Side-chain changes in a minibinder against a bacterial ester cyclase

An arginine on a strand of the target, a bacterial ester cyclase, stands out in a site otherwise rich in leucines, phenylalanines and prolines. The binder is a helical miniprotein of 90 residues. All structures and effects on binding described here are computed, and none has been checked by experiment.

Target sequence: MTQDENKAVVSRFVEEFWSQGNIAAADELMTADATIVLPGRGQVSKESFKAFAVTLRSAFPDWYSTQEELIAEDDRVGERWTGRGTHRGEFLGVPPTGRQVTVPGFVFYRLTSGKIVEFRGLFDGLSMLHQLGAIPPPEQAEA

Starting binder sequence: SSYNLTHEEKAKLVVRLAEKKSLLYAAGVAYLVLDEEDLKELKKRLRKEDFDLIREYMDAMMSGDFKKIEEARRKIKEYEPKYRRRLRRR

A model of the two together, with the target as the first chain:
């Protein structure tokens, strides 16, 4: 697969899985044994990954992931993204707030034969919760 | 930045949220933001029953099994009144 074809697979995955909520895209576009690593959690199963995506869209029905940059070299794709949504449903025990979030992030992918075999994502959960007003503001500890 | 918290600070945040909001609220925040080192700090700061419910919720979320997730949520909700009564006795 060319680097441009790898970028296209990643773009299709992000659009279908995250922005459209088509959970089956993970089965079509990722291998069954794909390595999925999230910061702070280590490796997670594809089932856990899909369950989180369902939870996210349930809480933010208008969730949309914008790909700000894509770079590719050989079998790897690096993505800088911005996710946006309005908090309309319960999110992990937090009642809906009606607030909008803007969540930046990065993913590094590896692909083989047009399928994602590795997903290494970065997600700032504290920032997201802060935007929702779900945790107290950071203390003004600095002097 | 001020939201770059130490393991201890994250654990204290989760405890404070359990007290001020609910155990379910705290469990959701824990799932989103705590790693294994943070959990060691959280375990030190909670009664075993309280910690076990939060950990069970996090494990259910990690499994991806919606039935387990709903069961874990239900257990926390049923337990919450006992937890709240204990807080009032302090």
């Amino acid at each position: 697969m060319t680097q441009d074809e790898n970028k296209a697979v990643v773009s299709r995955f992000v659009e279908e899985f995250w922005s459209q909520g088509n959970i089956a895209a993970a089965d079509e576009l990722m291998t069954a044994d794909a390595t999925i690593v999230l910061p702070g959690r280590g490796q997670v199963s594809k089932e856990s990954f899909k369950a989180f995506a369902v939870t996210l869209r349930s809480a933010f029905p208008d969730w949309y992931s914008t790909q700000e940059e894509l770079i590719a070299e050989d079998d790897r794709v690096g993505e800088r993204w911005t996710g946006r949504g309005t908090h309309r449903g319960e999110f992990l025990g937090v009642p809906p707030t009606g607030r909008q979030v803007t969540v930046p992030g990065f993913v590094f992918y590896r692909l083989t034969s047009g399928k994602i075999v590795e997903f290494r994502g970065l997600f700032d959960g504290l920032s997201m919760l802060h935007q929702l007003g779900a945790i107290p503001p950071p203390e003004q500890a600095e002097a | 930045s001020s939201y770059n918290l130490t393991h201890e600070e994250k654990a204290k945040l989760v405890v404070r949220l359990a007290e001020k909001k609910s155990l379910l609220y705290a469990a959701g925040v824990a799932y989103l933001v705590l790693d294994e080192e943070d959990l060691k700090e959280l375990k030190k700061r909670l009664r075993k029953e309280d910690f076990d419910l939060i950990r069970e919720y996090m494990d259910a979320m990690m499994s991806g099994d919606f039935k387990k997730i709903e069961e874990a949520r239900r257990k926390i909700k049923e337990y919450e009144p006992k937890y709240r009564r204990r807080l009032r006795r302090r």

In the starting model, that arginine, target Arg41, meets binder Tyr31 and Met62. Leu32, in the binder's second helix, lies among target Phe52, Phe91, Leu92, Phe123, Gly125 and Leu129, and binder Arg73 forms a salt bridge with target Glu90. Each step modifies the running best and is compared with it.

Step 1 makes Gly64Val in a binder loop, where the glycine grazes target Glu47, Ser48 and Ala51. The change is predicted to be deleterious and is dropped. The variant has no reliable placement on the target. There may be little room for a side chain here, or the loop may need a backbone shape that glycine adopts most easily.

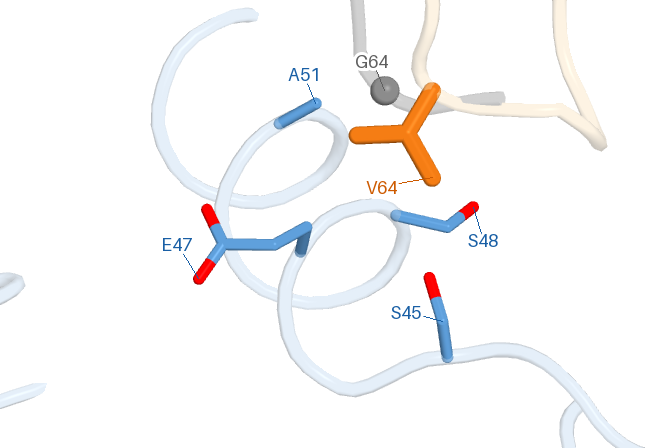
Gly64Val, with the old residue in gray, the new one in orange, and target Ser45, Glu47, Ser48 and Ala51 in blue. Only one of the repeated predictions is pictured each time, with dashes for its possible hydrogen bonds; a bond that most other predictions lack is treated as absent in the text.

Step 2, Val29Glu, replaces a second-helix valine resting against target Leu129. It is predicted to be strongly deleterious, and no dependable complex emerges. A carboxylate probably pays heavily for shedding water beside this nonpolar surface.

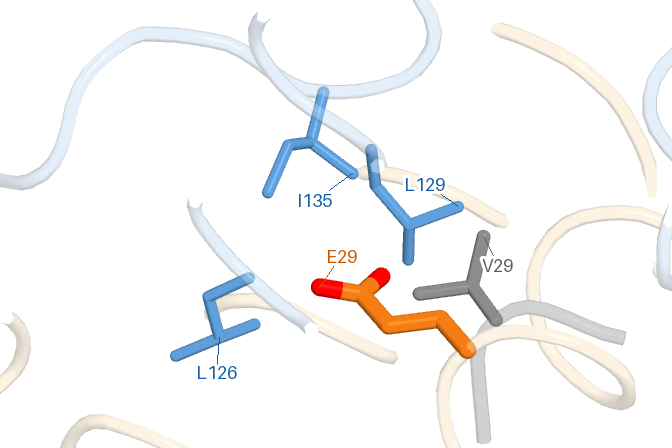
Val29Glu near target Leu126, Leu129 and Ile135.

Step 3 introduces Met58Ile in the fourth helix, where the methionine has no consistent target contact. Predicted to be strongly beneficial, it gives a new running best. The isoleucine only brushes target Arg41, while binder Tyr3 gains contact with target His130 and binder Met62 loses its backbone hydrogen bond to target Ser48. These contacts hardly explain so large a gain, which may arise from packing within the binder.

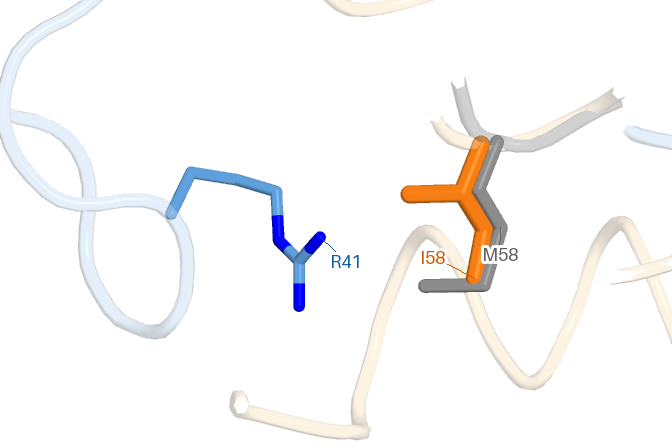
Met58Ile beside target Arg41.

Step 4 combines Gly28Pro + Asp35Phe + Phe66Asp. On the target, the glycine skims Leu92, the aspartate touches Gly40, and the phenylalanine covers Ala51 and Val54. The set is predicted to be strongly deleterious. Binder Pro28 meets target Leu92 and binder Phe35 spans target Gly40 and Arg41, but the new aspartate has no steady partner, and binder Tyr25 and Tyr31 lose some packing. Proline may distort the second helix, although no single change can be blamed.

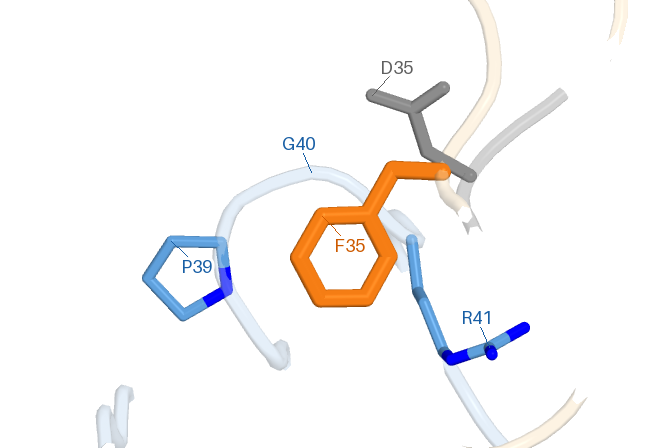
Asp35Phe with target Pro39, Gly40 and Arg41.

Step 5 is Tyr25Trp + Leu34Phe + Phe66Glu. The second-helix tyrosine lies against target Val94, Pro95 and Ala134, the loop leucine's backbone hydrogen-bonds to target Arg41, and the fifth-helix phenylalanine contacts target Ala51 and Val54. A strongly deleterious effect is predicted. Tryptophan preserves the tyrosine's contacts, but binder position 34 loses its hydrogen bond and position 66 disengages. The lost bond may contribute, but the three effects cannot be separated.

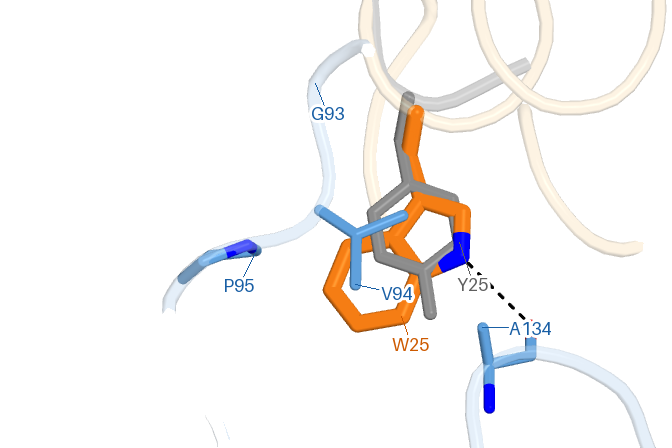
Tyr25Trp with target Gly93, Val94, Pro95 and Ala134.

Step 6 makes Tyr3Thr + Arg16Lys + Gly64Tyr. The tyrosine, in the binder's N-terminal loop, touches target Leu126, Ser127 and His130 and hydrogen-bonds to the histidine. The arginine just reaches target Pro136, and the glycine sits by target Glu47, Ser48 and Ala51. Together the changes are predicted to be strongly deleterious, leaving the binder's placement uncertain. Removing the ring at position 3 and crowding position 64 are both plausible causes.

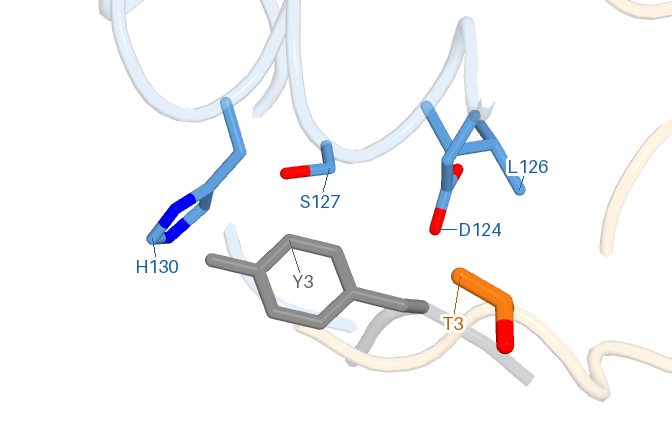
Tyr3Thr, overlaid on the earlier design's pose, with target Asp124, Leu126, Ser127 and His130.

In step 7, Val33Tyr alters a second-helix residue that fits against target Gly125 and Leu126. This is predicted to be strongly deleterious. The tyrosine retains only Leu126, binder Leu32 also loses target Gly125, and several peripheral contacts shift. The ring is probably too large for the helix to stay close to that glycine.

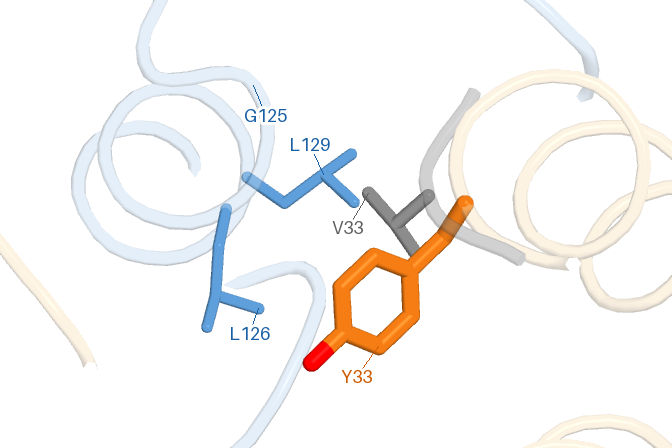
Val33Tyr facing target Gly125, Leu126 and Leu129.

Step 8, Leu23Phe, concerns a second-helix leucine with no regular target partner. The prediction is roughly neutral, and the running best stands. Phenylalanine also stays clear of the target, which probably accounts for the indifference.

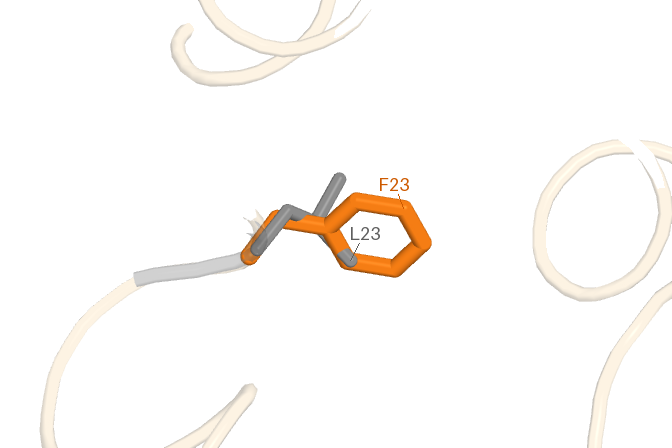
Leu23Phe, with no target residue near enough to draw.

Step 9 makes Tyr3Pro, replacing the ring that contacts target Leu126, Ser127 and His130. The change is predicted to be strongly deleterious. Proline holds none of these contacts, and binder Leu32 loses target Phe123. The N-terminal loop appears to supply a useful anchor through the tyrosine's packing and hydrogen bonding.

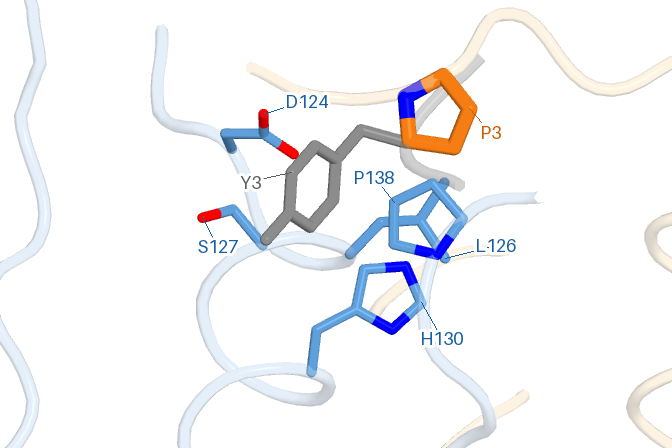
Tyr3Pro with target Asp124, Leu126, Ser127, His130 and Pro138.

Step 10, Ser63Ala, removes a hydroxyl at the end of the fourth helix, where the serine lightly touches target Ser45, Glu47 and Ser48. A deleterious effect is predicted. Alanine no longer reaches Ser48, and binder Tyr31 loses its backbone hydrogen bond to target Arg41. The hydroxyl may help set the shape of the helix end.

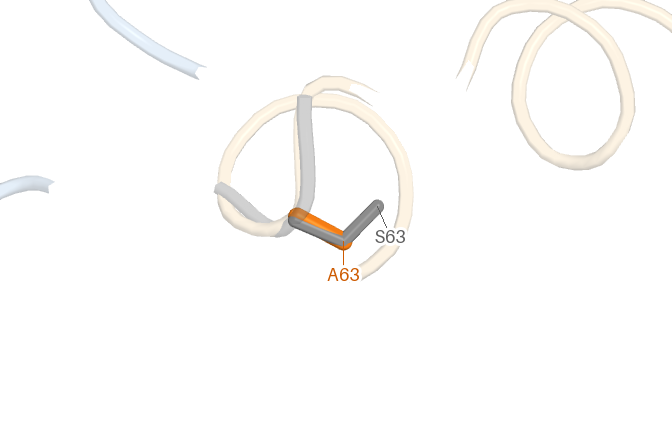
Ser63Ala, with no target residue close enough to be shown.

Step 11 joins Leu32Phe + Asp35His + Ile58Lys. The leucine occupies the target's hydrophobic patch around Phe52 and Phe123, the aspartate meets target Gly40, and the isoleucine grazes target Arg41. The combination is predicted to be strongly deleterious. All three positions keep their partners, and the new phenylalanine adds target Met128, but binder Tyr31 leaves target Phe52 and binder Leu34 loses its bond to Arg41. The larger ring may displace its neighbors, or the lysine may repel the arginine.

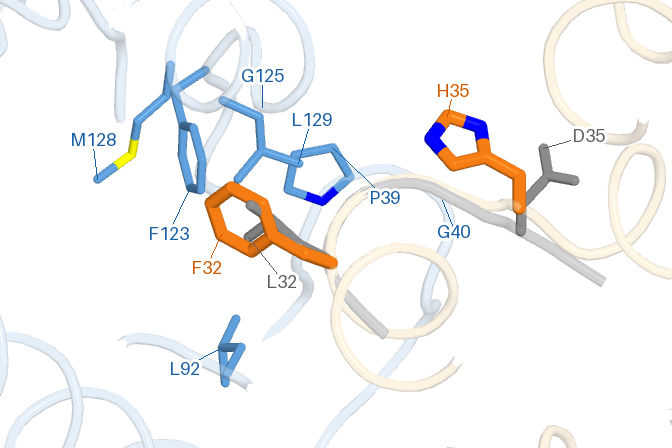
Leu32Phe + Asp35His with target residues including Gly40, Leu92, Phe123, Met128 and Leu129.

Step 12 makes Ile58Trp alone, at the isoleucine bordering target Arg41. It is predicted to be strongly deleterious. Tryptophan contacts the arginine more fully, yet the backbone hydrogen bond from binder Leu34 disappears. Bulk here may push the arginine out of a favorable position, so more contact need not help.

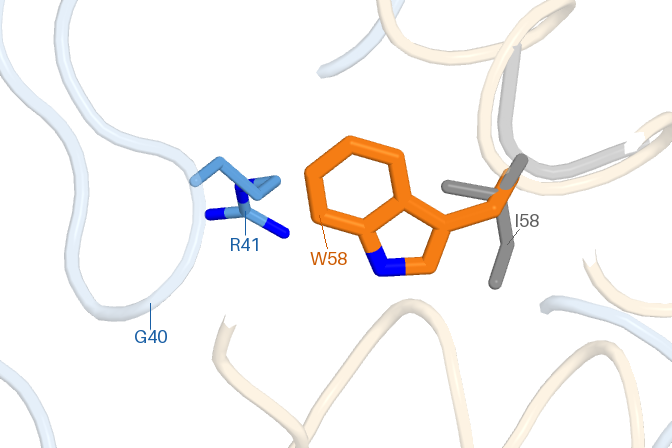
Ile58Trp next to target Gly40 and Arg41.

In step 13, Met61Arg replaces a fourth-helix methionine whose backbone hydrogen-bonds to target Ser48. The change is predicted to be beneficial and joins Met58Ile in the running best. Arginine keeps that bond, adds another to target Thr55 and leans on target Leu92. Its long aliphatic stem and polar tip seem suited to this mixed surface.

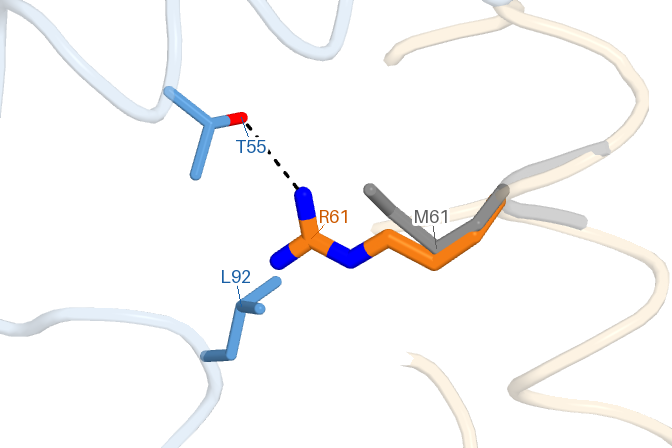
Met61Arg with target Thr55 and Leu92.

Step 14, Gly64Phe, returns to the loop glycine near target Glu47, Ser48 and Ala51. The predicted effect is strongly deleterious, with no well-defined bound arrangement. As with valine and tyrosine, limited space or a need for glycine's backbone freedom could be responsible.

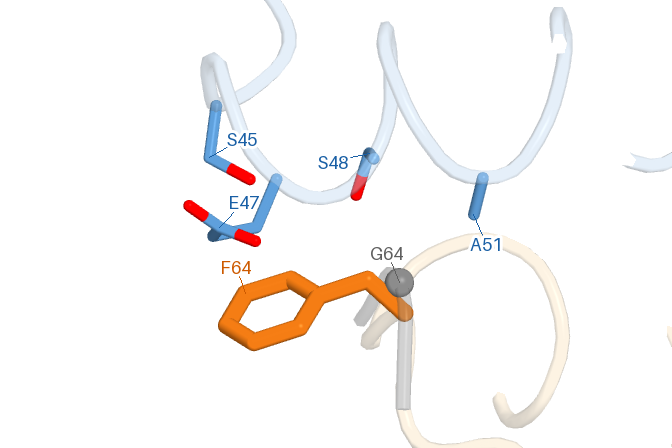
Gly64Phe with target Ser45, Glu47, Ser48 and Ala51.

Step 15 combines Ser2Tyr + Tyr25Met + Asp35Thr. On the target, the serine skims Asp124 and Pro138, the tyrosine covers Val94, Pro95 and Ala134 and bonds to the alanine's backbone, and the aspartate touches Gly40. The set is predicted to be beneficial, and all three changes are carried forward. Binder Tyr2 settles among target Leu126, His130, Ile135 and Pro138 and hydrogen-bonds to the backbone of target Pro136. It takes over several contacts from binder Tyr3, which now rests on target Asp124. The methionine keeps only target Val94, and the threonine keeps Gly40. Target Arg41 gains a salt bridge with binder Glu36, though the like charge of binder Arg55 also comes close. The added aromatic anchor may drive the gain, but it is not tested alone.

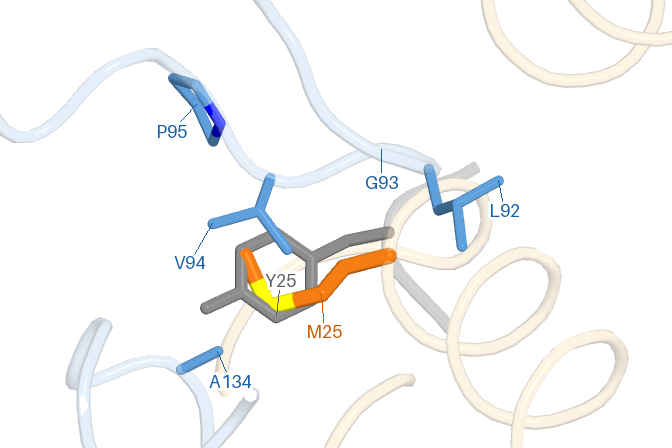
Tyr25Met with target Leu92, Gly93, Val94, Pro95 and Ala134.

Step 16, Glu9Gln, removes a first-helix charge that has no lasting target contact. It is predicted to be about neutral and is not retained. Glutamine touches target Glu142 and bonds to its backbone, while binder Tyr3 and Thr35 lose some packing. Contacts so near the target's possibly mobile C-terminus may be worth little, or the losses may cancel them.

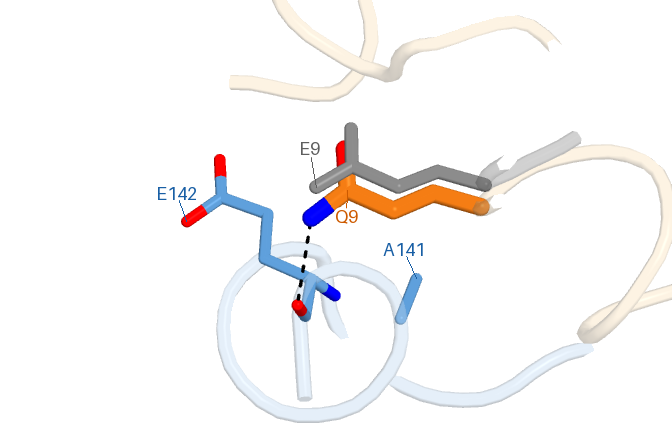
Glu9Gln near target Ala141 and Glu142.

Step 17 makes Phe66Pro in the fifth helix, where the ring lies on target Ala51 and Val54. The effect is predicted to be essentially neutral, so the running best is unchanged. Proline makes no steady target contact, and binder Tyr31 loses target Phe52. The ring's packing thus appears dispensable, and its loss alone is unlikely to explain steps 4 and 5.

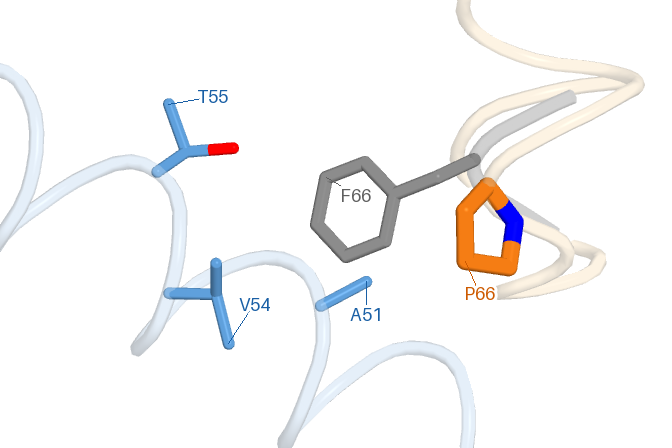
Phe66Pro with target Ala51, Val54 and Thr55.

The best design overall carries Ser2Tyr + Tyr25Met + Asp35Thr + Met58Ile + Met61Arg. Relative to the start, this set is predicted to be strongly beneficial, and the interface is modeled with confidence.

Final binder sequence: SYYNLTHEEKAKLVVRLAEKKSLLMAAGVAYLVLTEEDLKELKKRLRKEDFDLIREYIDARMSGDFKKIEEARRKIKEYEPKYRRRLRRR

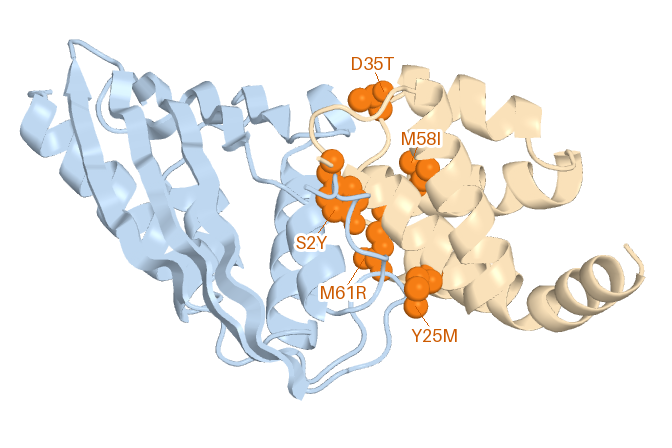
The final complex, with the target in pale blue, the binder in pale orange, and side chains that differ from the start as orange spheres.

The predictions favor a binder whose second helix presents modestly sized nonpolar side chains, Val29, Leu32 and Val33, to the target patch formed by Phe52, Leu92, Phe123, Gly125, Leu126 and Leu129. Around target Arg41, they favor backbone hydrogen bonds from binder Tyr31 and Leu34, accompanied by packing from binder Met62 and a salt bridge from binder Glu36, with a compact isoleucine at position 58. Binder tyrosines at positions 2 and 3 suit the surface around target Asp124, His130 and Pro136, and binder Arg61 usefully links target Thr55 and Leu92.

The models disfavor a negative charge at binder position 29, large rings at 33 or 58, loss of the tyrosine at 3 or the hydroxyl at 63, and bulky replacements for the glycine at 64. Proline at 28, phenylalanine at 32 or 34 and lysine at 58 are suspect, but only from combined changes. Binder positions 9, 23 and 66 each tolerate a substitution without predicted gain.